The target is small ribosomal subunit protein uS15 from Azobacteroides pseudotrichonymphae genomovar. CFP2.

Target sequence: MYLNPEKKKEFFAKYGKSNTDSGSPEGQIALFSYRISHLTEHLKVNRKDYNTERSLKMLVGKRRRLLDYLKRCDIGRYRFIINELGIRR

Starting minibinder sequence: SNAELYKKIADLVKEMRKLFKELLKKGDAAYYEKKTKVFEKLKKVAEKVGDEKAKEILERMEYAHGIVKNVAKVIKEDKEAAQ

This is the structural model for those sequences.
Amino acid sequence: MYLNPEKKKEFFAKYGKSNTDSGSPEGQIALFSYRISHLTEHLKVNRKDYNTERSLKMLVGKRRRLLDYLKRCDIGRYRFIINELGIRR
Amino acid sequence: SNAELYKKIADLVKEMRKLFKELLKKGDAAYYEKKTKVFEKLKKVAEKVGDEKAKEILERMEYAHGIVKNVAKVIKEDKEAAQ
Repeated sequence: MYLNPEKKKEFFAKYGKSNTDSGSPEGQIALFSYRISHLTEHLKVNRKDYNTERSLKMLVGKRRRLLDYLKRCDIGRYRFIINELGIRR
Repeated sequence: SNAELYKKIADLVKEMRKLFKELLKKGDAAYYEKKTKVFEKLKKVAEKVGDEKAKEILERMEYAHGIVKNVAKVIKEDKEAAQ
């Protein structure tokens, strides 16, 4: 189902904001960054936990794709979030 | 002077970013509480300046602080689930 660009913008602004702040790309990137950091520290102690290692790689990929999306769509928001989180570009 | 106030704003923004990074790395909601105190200082200084640039900085930092609050909520939920 196709939504015109302005209806699509209104739809995502409404539901992203009214549900949670984590519904935004920036919020999701922050949550991924928290979980990535947690799993990274876990694996320093539990080096042979291959299920956790797979989960970590999936989260890194998800964050990467979301950052790439944000960079294409809104360079200002992309620059903002990488500075806030200290993500190496 | 406004130049001194803008320098203080920049320092507070740096501290807020540091606390956000610590929250994500350490997974400790206490960093959110510390960041909230620094954010309240930023609000006071930005309101004292009162121009469009200071208002824009405050709006961006308020948005970032909303994200930090949600991350802190998830951290607290994770701790409760682990017990």

Every structure and binding outcome described here is predicted by computation rather than measured.

## Binder position 78

With alanine in place of Asp78, on the binder's third helix, the mutant ranks worse than the starting design. The aspartate hydrogen-bonds to target Tyr34, whereas alanine makes no lasting contact. The binder shifts and its Leu24 also loses Tyr34, suggesting that the polar side chain helps hold the pose.

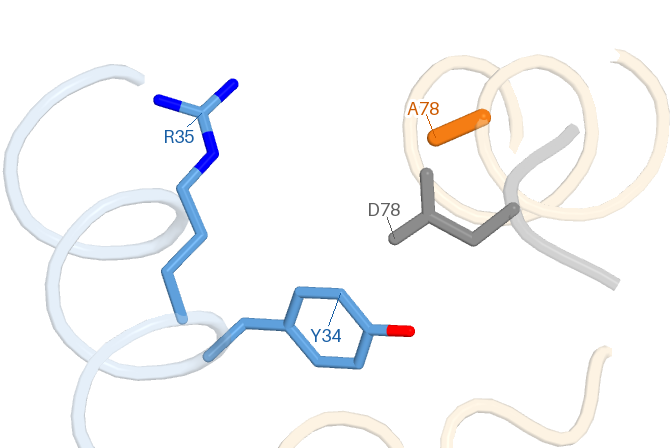
Alanine in place of binder Asp78 near target Tyr34 and Arg35, with the old side chain gray, the new one orange and target residues blue. These views use one predicted model apiece and draw its polar contacts as dashes; the text counts only contacts that most of the models share.

## Binder position 60

Tyrosine in place of Arg60, also on the third helix, is predicted to diminish binding. Both side chains lie against target Phe80, so the ring finds no new partner. The hydrogen bond between binder Asp78 and target Tyr34 disappears, a distant effect that the local contacts do not explain.

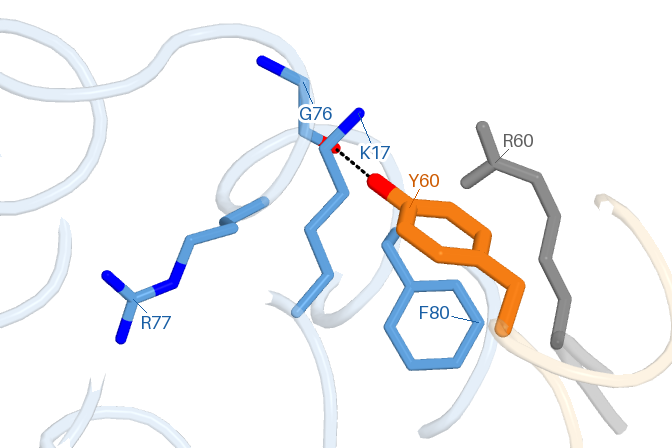
Tyrosine in place of binder Arg60, with target Lys17, Gly76, Arg77 and Phe80.

## Binder position 17

The modelled interface deteriorates with histidine in place of Arg17 on the first helix. Histidine still touches target Glu84 but loses arginine's salt bridge, and binder Leu24 parts from target Leu85. The shorter, mostly neutral side chain probably leaves Glu84 without a charged partner in this design.

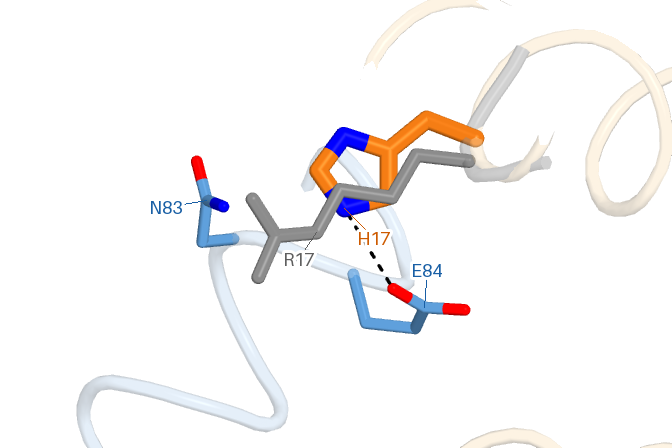
Histidine in place of binder Arg17, beside target Asn83 and Glu84.

## Binder positions 64 and 78

Serine in place of Ala64, together with leucine in place of Asp78, ranks worse. Ser64 keeps the contact with target Phe80 and adds a hydrogen bond to Glu84, while Leu78 gives up the bond to target Tyr34 and meets Phe11. In the shifted pose, binder Phe20 and Leu24 reach target Ala30 and binder Glu77 bonds to target Tyr15, but binder Val71 loses target Leu31. New contacts evidently need not compensate for those they displace.

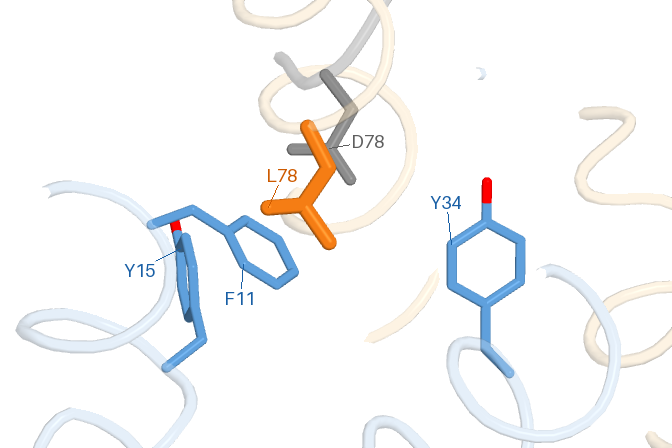
Leucine in place of binder Asp78, with target Phe11, Tyr15 and Tyr34 and the old binder superposed on the new pose.

## Binder positions 17 and 71

A mutant with methionine in place of Arg17 and isoleucine in place of Val71 ranks far worse. Its position on the target is too uncertain for contacts to be read. Methionine cannot form the salt bridge to target Glu84, and isoleucine may crowd the site that valine occupies against target Ala30, Leu31 and Tyr34. Either could be responsible.

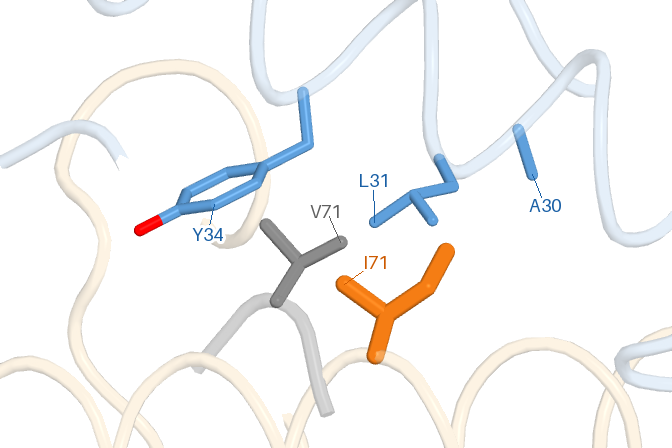
Isoleucine in place of binder Val71, with target Ala30, Leu31 and Tyr34.

## Binder position 21

Proline in place of Lys21 is predicted to diminish binding. Both residues touch target Leu85, so the contacts offer no explanation. Proline lacks a backbone amide hydrogen and may disturb the binder's first helix.

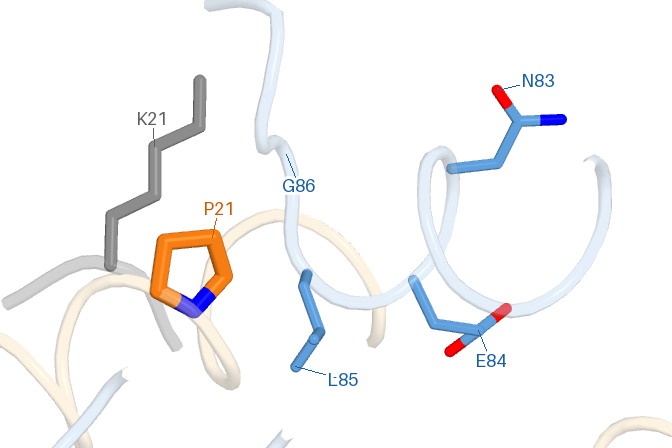
Proline in place of binder Lys21, near target Asn83, Glu84, Leu85 and Gly86.

## Binder positions 64 and 70

With proline in place of Ala64 and serine in place of Asn70, the modelled interface deteriorates. The original residues rest against target Phe80 and Ser22, respectively, but the mutant cannot be placed reliably. A proline within the third helix is a plausible cause, although its effect cannot be separated from the serine's.

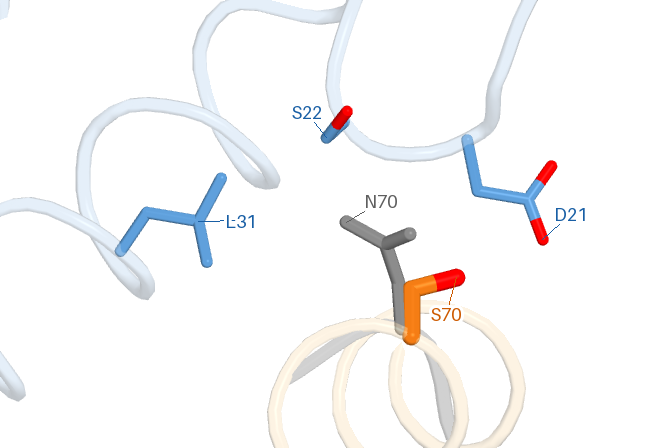
Serine in place of binder Asn70, with target Asp21, Ser22 and Leu31 and the mutant superposed on the earlier pose.

## Binder positions 21 and 61

Arginine in place of both Lys21 and Met61 is predicted to boost binding, and this mutant becomes the current lead. Arg21 retains the contact with target Leu85 and hydrogen-bonds to the backbone of Asn83 and Glu84. Arg61 exchanges methionine's contact with target Phe80 for a salt bridge to Glu84. Meanwhile, binder Arg17 packs less closely against Glu84 and binder Arg60 draws away from Phe80.

Backbone carbonyls at the end of a helix lack their usual partners, so this region of the target should suit arginine's hydrogen-bond donors. The gain may come from either replacement or both.

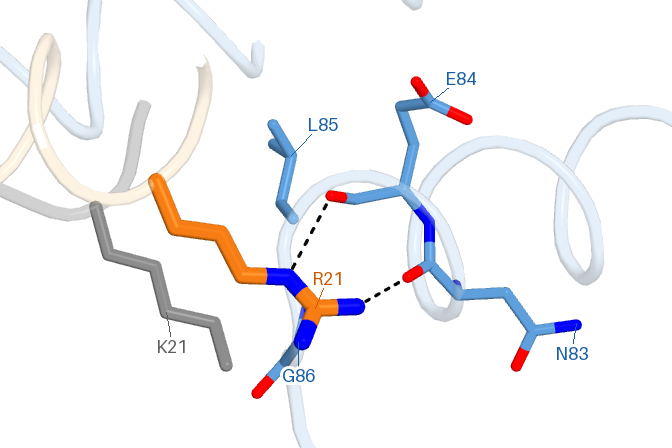
Arginine in place of binder Lys21, near target Asn83, Glu84, Leu85 and Gly86.

## Binder positions 20 and 78

Tyrosine in place of Phe20, combined with leucine in place of Asp78, ranks far worse than the current lead. Of phenylalanine's target neighbours, Ala30, Glu84 and Leu85, tyrosine keeps only Leu85. Leu78 trades the bond to target Tyr34 for contact with Phe11 and Phe12. The binder shifts, bringing its Arg60, Val74 and Glu77 against target Phe80, Tyr15 and Phe11, respectively. The added hydroxyl may fit poorly, but leucine has already accompanied a shifted pose without it.

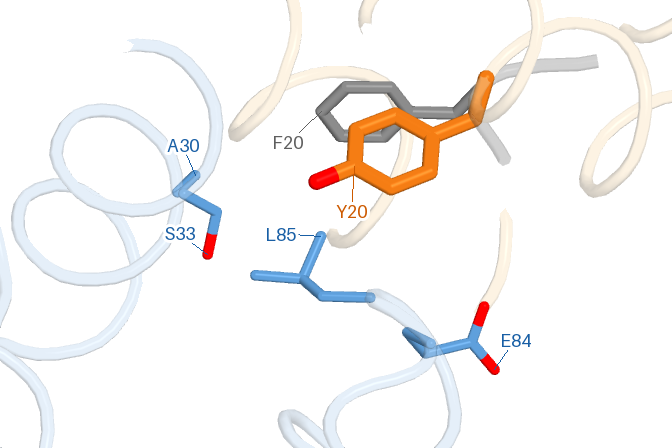
Tyrosine in place of binder Phe20, among target Ala30, Ser33, Glu84 and Leu85.

## Binder position 35

The modelled interface improves with histidine in place of Lys35 on the second helix, and the replacement joins the current lead. Neither side chain makes sustained contact with the target. Elsewhere, binder Arg17 settles back against target Glu84 and binder Ile67 reaches target Phe80, while binder Leu24 loses target Tyr34. Any benefit appears indirect, and its cause is unclear.

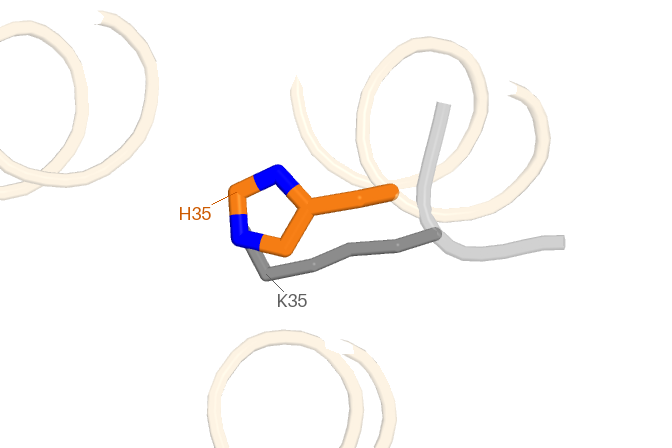
Histidine in place of binder Lys35, with no target residue near enough to show.

## Binder positions 17 and 78

With lysine in place of Arg17 and glutamate in place of Asp78, the mutant ranks better and becomes the current lead. Lys17 hydrogen-bonds to target Asn83 instead of pairing with Glu84, a change perhaps tolerated because binder Arg61 now offers Glu84 a positive charge. Asp78 by this stage only grazes target Arg35, whereas glutamate, longer by a methylene group, forms a salt bridge with it. That reach is an attractive explanation, although neither replacement is tested alone.

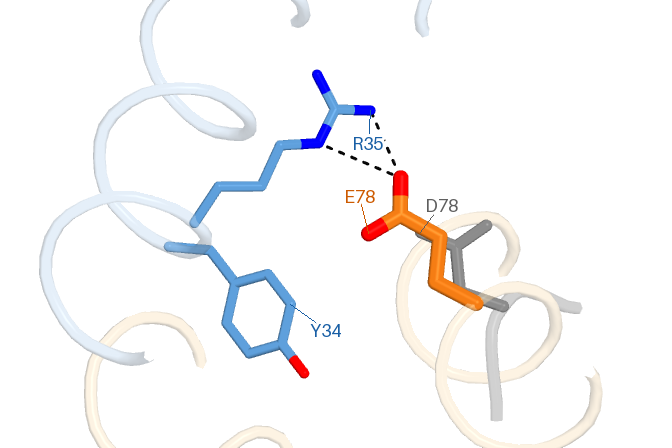
Glutamate in place of binder Asp78, beside target Tyr34 and Arg35.

## Binder positions 17 and 20

Serine in place of Lys17 and asparagine in place of Phe20 are together predicted to diminish binding. Both hydrogen-bond to target Glu84, but lysine's bond to Asn83 is lost, as is the ring's packing against Ala30, Glu84 and Leu85. As the pose moves, binder Ala64 meets target Glu84, binder Ile67 meets target Ile81, and binder Val71 exchanges target Gly27 for Ala30. The new polar contacts probably cannot make up for a buried hydrophobic ring.

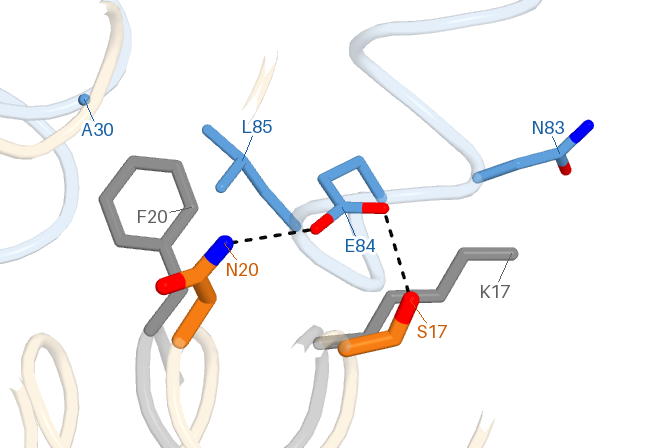
Serine in place of binder Lys17 and asparagine in place of Phe20, with target Ala30, Asn83, Glu84 and Leu85.

## Binder positions 21 and 30

The mutant with proline in place of Arg21 and lysine in place of the binder's Ala30 ranks worse. Proline only brushes target Glu84 and Leu85 and cannot donate arginine's hydrogen bonds to the target backbone. Position 30, on the second helix, has no persistent target contact before or after. Proline is thus the likelier cause, consistent with its earlier effect alone.

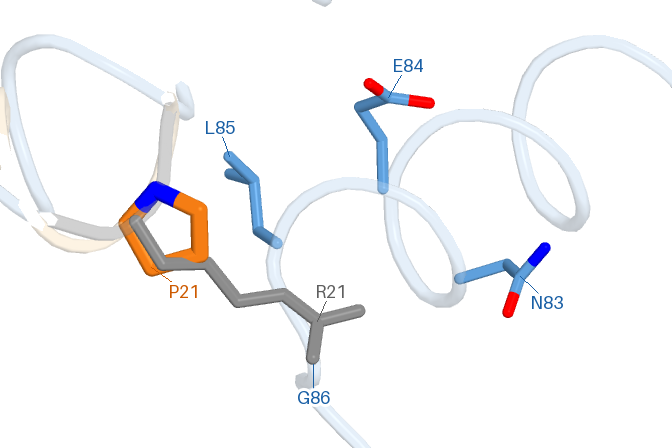
Proline in place of binder Arg21, near target Asn83, Glu84, Leu85 and Gly86.

## Binder positions 17 and 60

Glutamine in place of Lys17, with asparagine in place of Arg60, leaves predicted binding essentially unchanged, and the current lead is retained. The hydrogen bond from position 17 moves from target Asn83 to Glu84, while Asn60 lies against target Phe80, which arginine scarcely reaches. Neither positive charge seems essential in this design, although opposing effects could cancel.

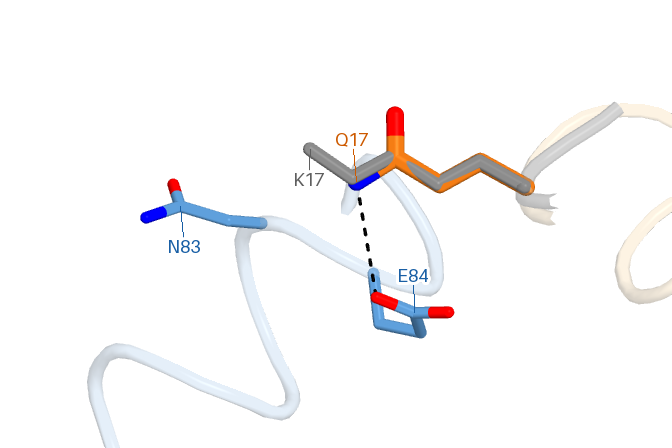
Glutamine in place of binder Lys17, beside target Asn83 and Glu84.

## Binder positions 20 and 21

The modelled interface deteriorates sharply with histidine in place of Phe20 and valine in place of Arg21. Both new residues touch only target Leu85. The ring's contacts with target Ala30 and Glu84 vanish, along with arginine's bonds to the target backbone, and binder Val71 loses target Gly27. Weakening hydrophobic packing and hydrogen bonding in the same region may explain the size of the decline.

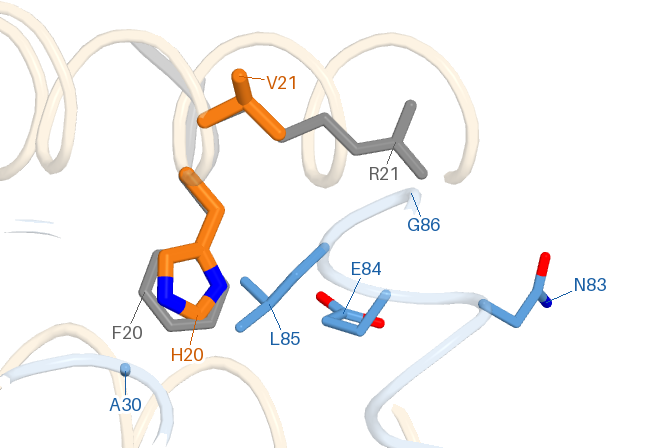
Histidine in place of binder Phe20 and valine in place of Arg21, with target Ala30, Asn83, Glu84, Leu85 and Gly86.

## Binder positions 63 and 78

Proline in place of Tyr63, alongside phenylalanine in place of Glu78, ranks worse. Tyrosine hydrogen-bonds to target Glu26 and lies against both Glu26 and Phe80, whereas proline holds no stable contact and may distort the third helix. Phe78 forfeits the salt bridge to target Arg35 and meets Met1, Leu3 and Phe11 instead. Either loss could account for the result.

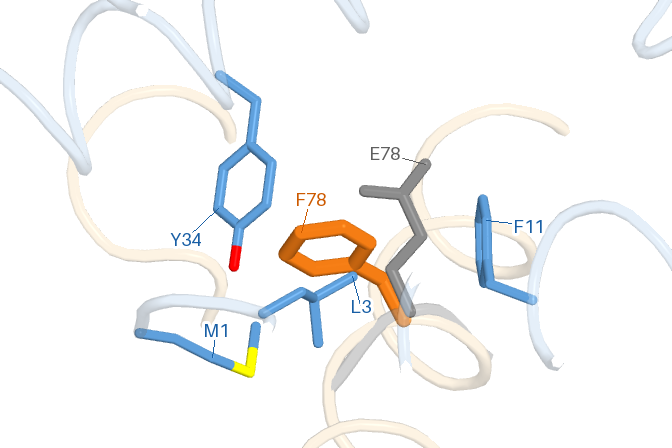
Phenylalanine in place of binder Glu78, with target Met1, Leu3, Phe11 and Tyr34 and the old binder superposed on the new pose.

## What the target asks of a binder

The best design overall carries Lys17, Arg21, His35, Arg61 and Glu78. It ranks far better than the starting design, and its interface is predicted with confidence.

Final sequence: SNAELYKKIADLVKEMKKLFRELLKKGDAAYYEKHTKVFEKLKKVAEKVGDEKAKEILERREYAHGIVKNVAKVIKEEKEAAQ

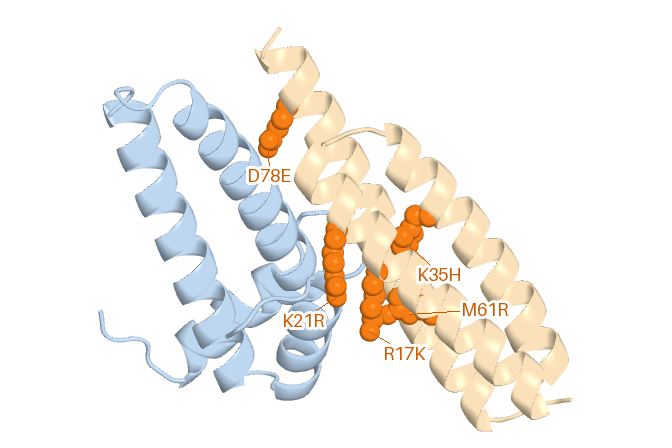
The final complex, with the target pale blue, the binder pale orange and side chains that differ from the start as orange spheres.

The predictions favor a largely hydrophobic centre supplied by the binder's first and third helices. Phe20 and Leu24 cover target Ala30 and Leu85, Ala64 and Ile67 meet target Phe80, and Val71, Val74 and Ile75 line target Gly27, Leu31 and Tyr34. Binder Tyr63 combines packing against target Phe80 with a hydrogen bond to Glu26, and binder Asn70 touches the target loop at Thr20 and Asp21. Several of these positions are never varied, so their present residues may not be optimal.

Around this centre, the models favor long polar side chains matched to the target: arginine at binder position 21 for the backbone of Asn83 and Glu84, arginine at 61 for the charge of Glu84, and glutamate at 78 for Arg35. With Arg61 present, lysine or glutamine appears acceptable at 17. Most of these preferences rest on paired replacements, and His35 ranks better without an evident interface role.

The predictions disfavor proline in the binding helices, more polar substitutes for Phe20, tyrosine at 60, and nonpolar residues at 78, even when these find new contacts near target Phe11.